Target, an RNase H type-1 domain-containing protein: MKKKYTTSVKKIIIYTDGGARGNPGPAGIGAVIKEGRKTIKEVSAYIGEATNNFAEYEALIRAFEEAHKLFGDKLKKMAVEVRMDSELIVRQMQGAYKVKDKNLKEQFARVGQLVGALQNISFVHIPREENAHADLLVNTAIDKGGK

Starting minibinder: DDLILNLLRFMLKMIEKNFISADLMVVILEIIEKAKSRFSEEEIEILREIFKLIREKFKDDPEYKELMKLIKKLKKIMNN

Predicted structure:
């Protein structure tokens, strides 16, 4: 019998990535939700013309919307760690850098609405090579052009 | 299910950690001000703590004057 069962850990890791081909340009988002070593959900979506930073915030929004769908009210008491390869966005979520663009400020506020009831959430910068799965989902979405 | 309450909770945590800029606070407070004509007791408690922290941590910030204008508007709603 395992010493630890995943239902008692109450932790998920969310990898997000967003990007555009051009800035602005055709843009997509990717997210991977994991519980332990298990991938629970993948998110891949074309979002039309956007900047890289807009896509990064949209990836966060879509990932948290999916996490709420998966876990409902349980999400409030879970440990949630978000991993991103964009140091700028992580620093903005940590309050270290200003968000100046009006559209990004509104996306930031939307993230706040989605995470404000969560008791244990953190944002962690990771190297790009550690975010390859989310990056693949972004590129797949852009290649398919929103289908 | 309570989007404004969640936003207030998020804002309070970010101010406490020094993880939010004054100009972002202006945007968030504008969203809250436009979204509600009255606040619950819990929302009022959170807003009072937010206002206290703004006065303590941001009084020398270039955006302080705009924050005070928004606080004044929000206090009117809190008294409804």
């Amino acid at each position: 019998m395992k010493k630890k069962y995943t239902t008692s850990v109450k932790k998920i890791i969310i990898y997000t990535d967003g990007g555009a081909r051009g800035n602005p340009g055709p843009a997509g988002i990717g997210a991977v939700i994991k519980e332990g070593r298990k991938t629970i959900k993948e998110v891949s979506a074309y979002i039309g013309e956007a900047t890289n930073n807009f896509a990064e915030y949209e990836a966060l929004i879509r990932a948290f919307e999916e996490a709420h769908k998966l876990f409902g009210d349980k999400l409030k008491k879970m440990a949630v760690e978000v991993r991103m390869d964009s140091e700028l966005i992580v620093r903005q979520m940590q309050g270290a850098y200003k968000v100046k663009d009006k559209n990004l400020k509104e996306q930031f506020a939307r993230v706040g609405q989605l995470v404000g009831a969560l008791q244990n959430i953190s944002f962690v910068h990771i190297p790009r090579e550690e975010n390859a799965h989310a990056d693949l989902l972004v590129n797949t979405a852009i290649d398919k052009g929103g289908k | 299910d309570d989007l404004i309450l969640n936003l207030l909770r998020f804002m309070l945590k970010m101010i406490e950690k020094n993880f939010i800029s004054a100009d972002l606070m202006v945007v968030i407070l504008e969203i809250i001000e436009k979204a509600k004509s009255r606040f619950s007791e819990e929302e009022i408690e959170i807003l009072r703590e937010i206002f206290k922290l703004i006065r303590e941590k941001f009084k020398d910030d270039p955006e302080y004057k705009e924050l005070m204008k928004l606080i004044k508007k929000l206090k009117k709603i809190m008294n409804n």

All structures and effects on binding described here were predicted by computation, not measured.

## L24Y

L24Y left predicted affinity about unchanged. In the binder's second helix, L24 had rested against target K105 and F108. Tyrosine kept both contacts and reached target V99, touching it and hydrogen bonding to its backbone. The site apparently had room for a ring, but the added bond brought no clear benefit, and the starting design remained the incumbent.

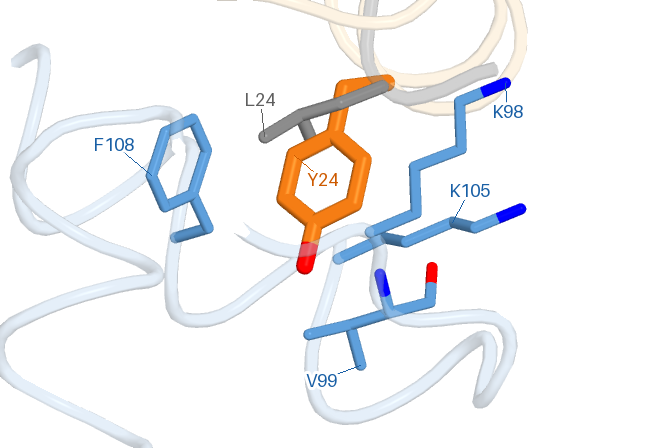
L24Y, with the old side chain in gray, the new one in orange, and target K98, V99, K105 and F108 in blue. Dashes in these pictures mark polar contacts in a single prediction; the discussion ignores those that don't recur across predictions.

## D23Y

Predicted affinity fell with D23Y. Binder D23, also in the second helix, had formed a salt bridge with target K105, which a neutral tyrosine cannot do. Losing that charge pair was a plausible cause, though the variant could not be placed reliably on the target. D23 was retained.

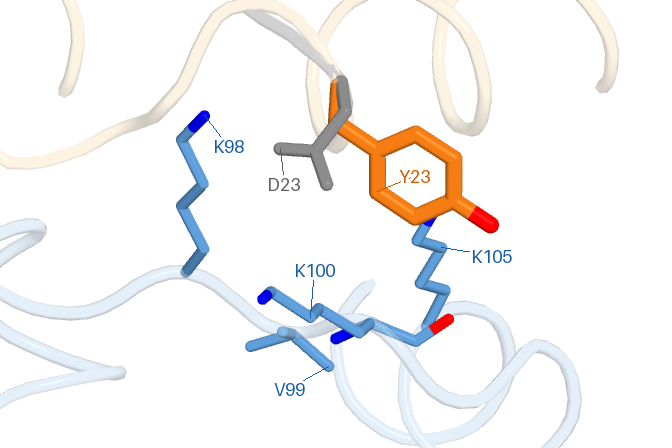
D23Y laid onto the incumbent's pose, with target K98, V99, K100 and K105.

## K13R

K13R made no appreciable difference to predicted affinity. From the first helix, binder K13 had hydrogen bonded to the backbone of target L118, and arginine bonded to the backbone of G116 as well. Either long, positive side chain seemed able to serve this target loop, and the incumbent kept its lysine.

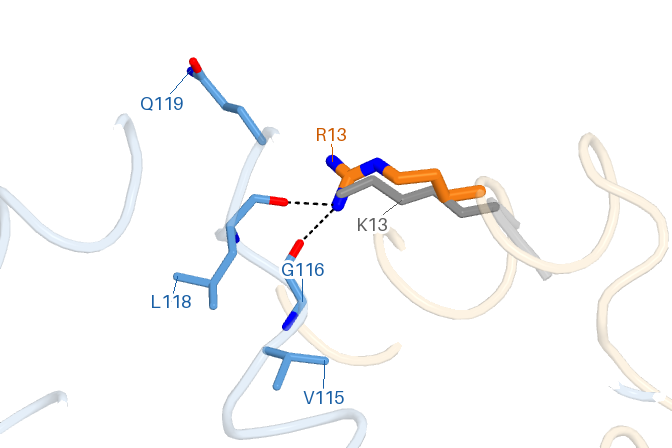
K13R beside target V115, G116, L118 and Q119.

## L24D

L24D was expected to reduce affinity. Leucine had lain against target K105 and F108, whereas the aspartate variant had no dependable binding geometry. Even with a lysine nearby, a short, charged side chain was probably a poor cover for the phenyl ring and the lysine's hydrocarbon stem. The mutation was dropped.

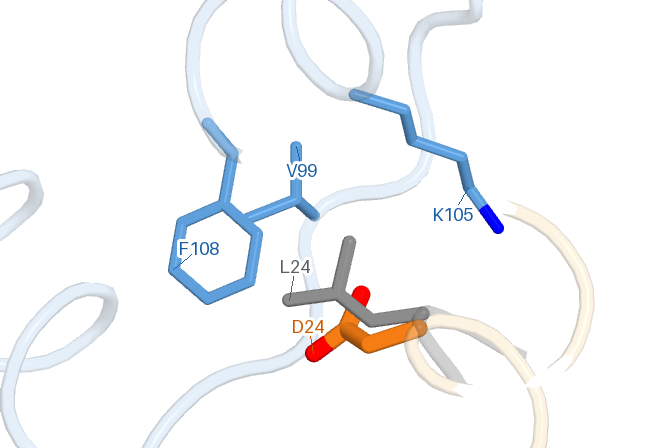
L24D with target V99, K105 and F108.

## N6M+D23L

With N6M+D23L, predicted affinity fell. Binder N6, in the first helix, had hydrogen bonded to the backbone of target Q113 and touched Q113, G116 and A117, while binder D23 had paired with target K105. Neither hydrophobic replacement could supply those polar bonds, but the modelled complex was uncertain and the blame could not be divided. Neither was kept.

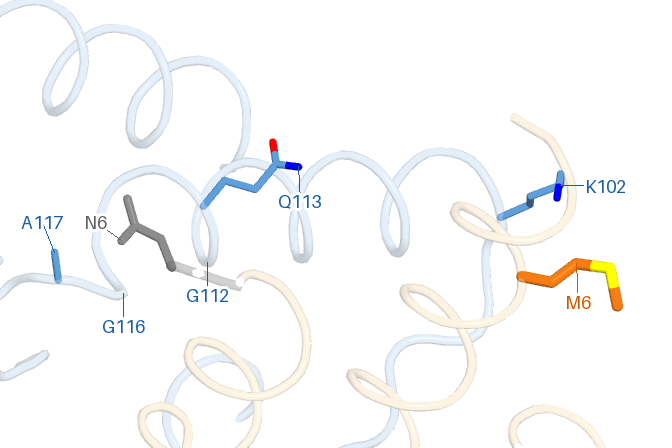
N6M laid onto the incumbent's pose, with target residues including Q113, G116 and A117.

## F19K+L24M

Predicted affinity rose with F19K+L24M. In the loop between the binder's first two helices, K19 lay against target Q94 and G95, as phenylalanine had. M24 preserved leucine's contacts with target K105 and F108 and extended to V99. Elsewhere, binder K13 gained a hydrogen bond to the backbone of target G116.

Flexible methionine may have fitted the nonpolar patch better, or lysine may have suited the polar surface around target Q94, but neither mutation was tested alone. Both were carried into the new incumbent.

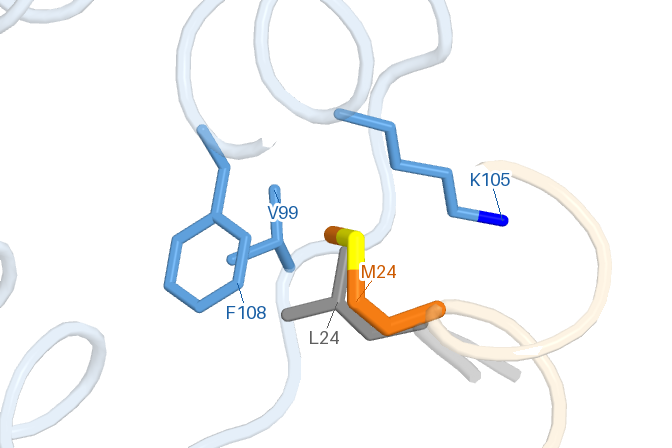
L24M with target V99, K105 and F108.

## L7K+K13L

L7K+K13L was expected to reduce affinity greatly. Binder L7, in the first helix, had sat against A109, G112 and Q113 on a target helix, and binder K13 had bonded to the backbone of target G116 and L118. No trustworthy arrangement emerged for the variant. It put a charge on a largely nonpolar contact and removed a hydrogen bond donor, either of which could have been costly. The incumbent stood.

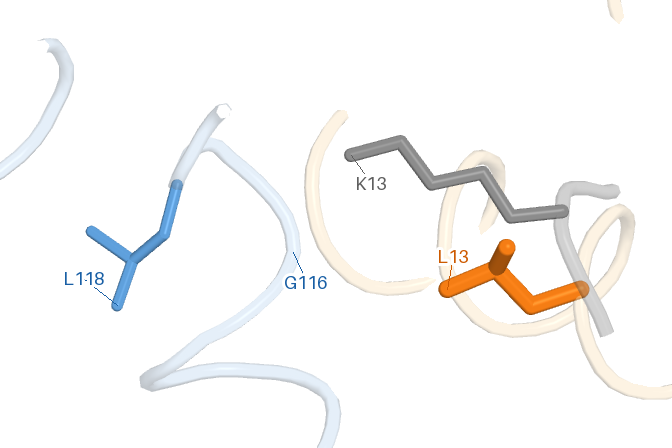
K13L laid onto the incumbent's pose, with target G116 and L118.

## S37T

S37T raised predicted affinity. Neither serine nor threonine at this binder loop position made lasting contact with the target, so the contacts did not explain the gain. The variant became the incumbent.

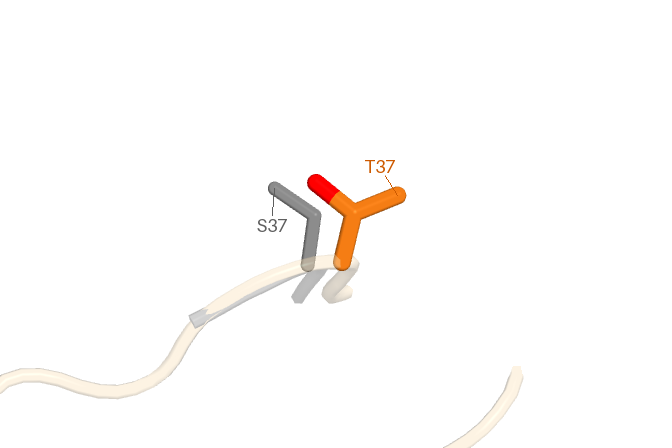
S37T, with no target residue near enough to be drawn.

## M14K

Predicted affinity rose sharply with M14K. In the first helix, methionine had only grazed target M93, G95 and F108. Lysine formed a hydrogen bond to the backbone of target M93, and binder D23 now also nestled against target K105.

A lysine can carry its amino group out to an exposed backbone carbonyl, so the gain probably came from replacing a loose contact with a specific polar one. K14 joined K19, M24 and T37 in the incumbent.

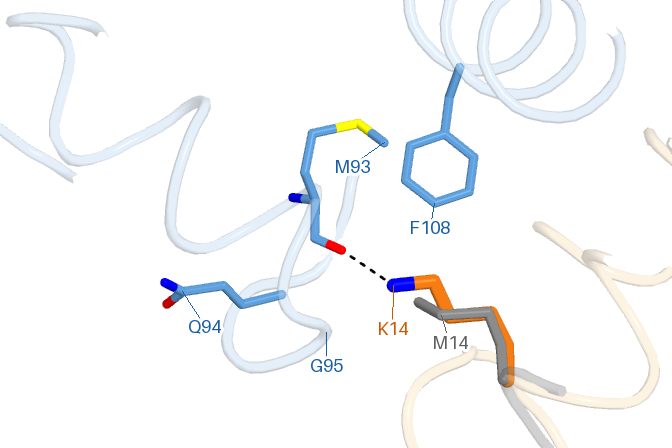
M14K with target M93, Q94, G95 and F108.

## I31E

I31E brought a large fall in predicted affinity. Binder I31, in the second helix, had brushed target A109 and Q113, and glutamate brushed only A109. So small a change in contacts hardly accounted for the result, though a charge may have been unwelcome among nonpolar neighbours. I31 stayed.

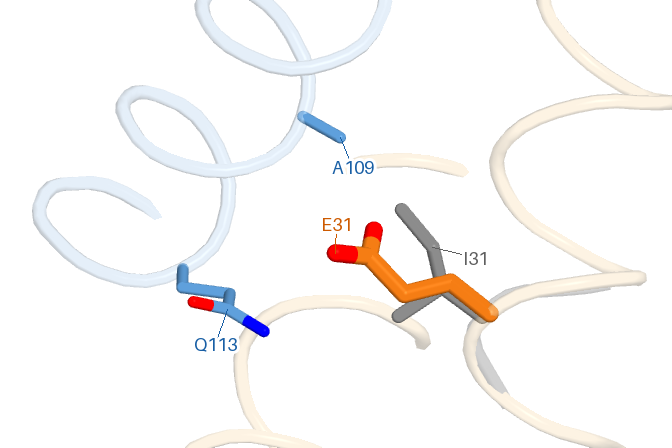
I31E near target A109 and Q113.

## N6H

Predicted affinity fell steeply with N6H. In the incumbent, N6 lay against target Q113 and G116, but histidine found no stable contact and the binder shifted on the target. Binder K13 lost its bonds to the backbone of target G116 and L118, and binder D23 lost its packing against target K105. The bulkier ring may not have fitted where asparagine did, displacing other parts of the interface. The variant was discarded.

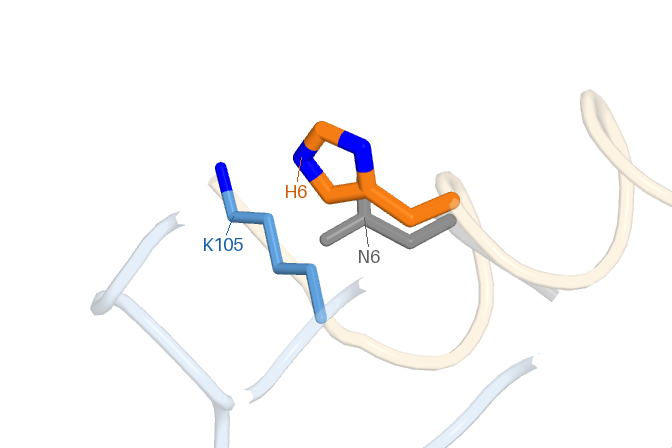
N6H with the old binder laid onto the new pose, showing target K105.

## K19S+M24Y

K19S+M24Y was expected to reduce affinity substantially. Binder K19 had been touching target G95, whereas S19 hydrogen bonded to the backbone of target Q94 and made a main-chain bond with G95. Y24 held on to target K105 and F108 but lacked methionine's contact with V99. Binder N6 also regained its bond to the backbone of target Q113.

New hydrogen bonds thus did not guarantee a better prediction. The missing V99 contact may have mattered, since tyrosine had reached that residue when it was tolerated earlier, but the serine could equally have been responsible. The incumbent was unchanged.

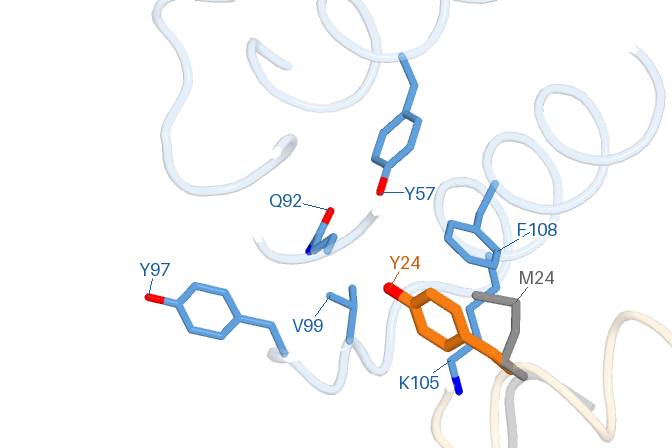
M24Y among target residues including Y97, V99, K105 and F108.

## V27A

V27A lowered predicted affinity by a wide margin. Alanine still touched target K105 from the second helix, as valine had, but packing was lost between binder D23 and target K105 and between binder K19 and target G95. Valine's branched bulk may have helped seat the binder so that those contacts could form. It was retained.

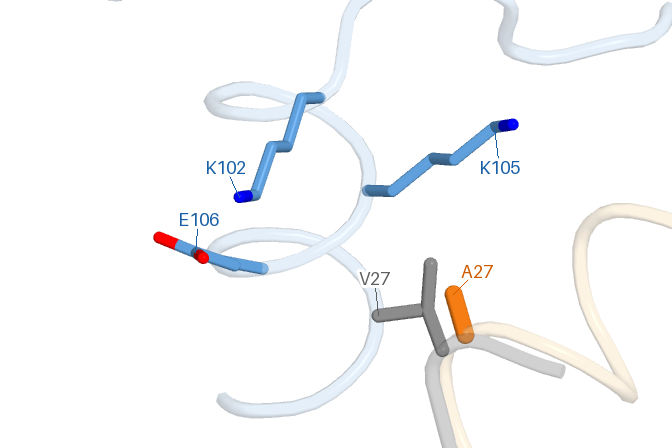
V27A with target K102, K105 and E106.

## K19H

Predicted affinity held about level with K19H. Histidine kept this loop position's contact with target G95 and added a hydrogen bond to the backbone of target Q94. That bond may have done little more than replace bonds to water, and K19 remained in the incumbent.

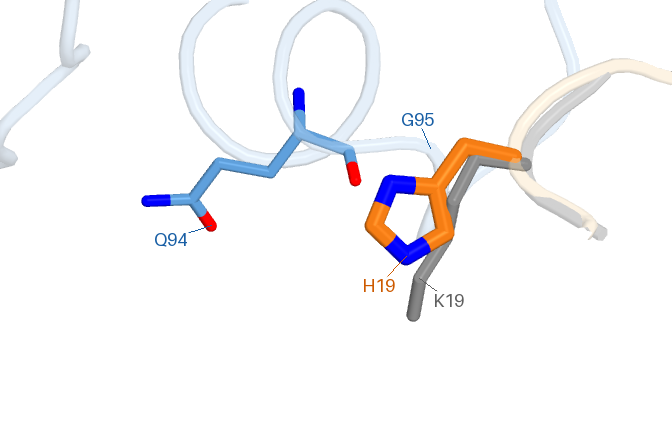
K19H beside target Q94 and G95.

## I4T+L7Q

A large drop in predicted affinity followed I4T+L7Q. In the first helix, I4 had only skimmed target Q113, while L7 had covered target A109, G112 and Q113. The variant's placement was too uncertain to assign new contacts. Both variants that made position 7 polar fared much worse, suggesting a need for a hydrophobic residue there, although each carried a second mutation. The pair was rejected.

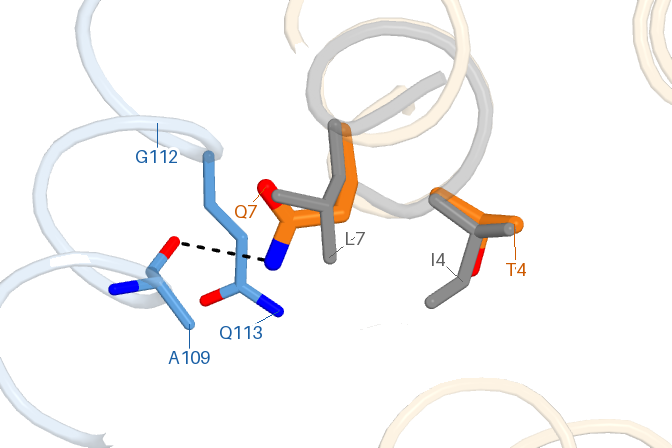
I4T+L7Q with target A109, G112 and Q113.

## L3R

L3R was expected to enhance affinity. Near the start of the first helix, arginine leaned on target Q113 just as leucine had, so the contacts offered no clear explanation. Its long stem may have preserved the packing while its charged tip better suited an exposed edge. The mutation was kept.

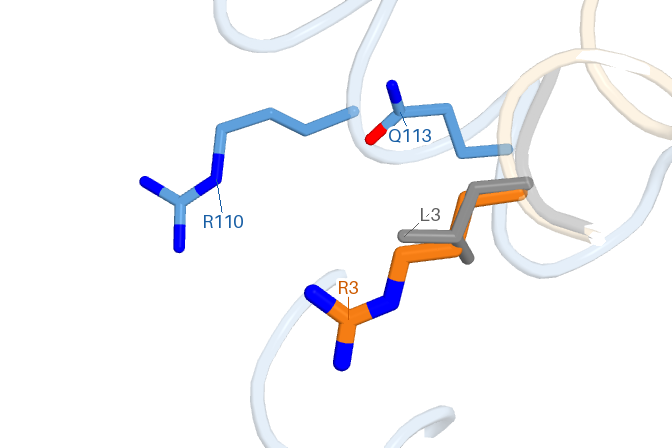
L3R with target R110 and Q113.

## Final design

The best design carried L3R+M14K+F19K+L24M+S37T. Its interface was modelled with confidence, and its predicted affinity was far above that of the starting design.

Final sequence: DDRILNLLRFMLKKIEKNKISADMMVVILEIIEKAKTRFSEEEIEILREIFKLIREKFKDDPEYKELMKLIKKLKKIMNN

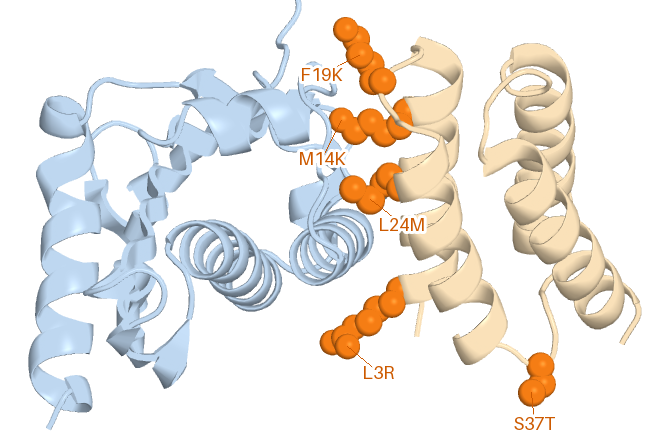
The final complex, with the target in pale blue, the binder in pale orange and the side chains that differ from the start as orange spheres.

## What the predictions favored

The predictions favored a hydrophobic centre laid along the target helix that runs through K105 to V115. Binder L7 covered target A109, G112 and Q113, and binder F10, never varied, lay against target M93, F108, G112 and V115. From the second helix, M24 spanned target V99, K105 and F108, and valine was preferred to the smaller alanine at binder position 27.

Around that centre, they favored long hydrogen bond donors directed at the target's backbone: lysine at binder position 14 for target M93, and lysine or arginine at 13 for target G116 and L118. They also favored a compact asparagine at 6, an aspartate at 23 opposite target K105, arginine at 3 and, for unclear reasons, threonine at 37. Lysine and histidine served about equally at 19.

The changes to avoid, by these predictions, were acidic residues at binder positions 24 and 31, histidine at 6, less bulk at 27, loss of the charge at 23 and probably polar residues at 7. Extra hydrogen bonds from positions 13, 19 and 24 did not by themselves raise predicted affinity.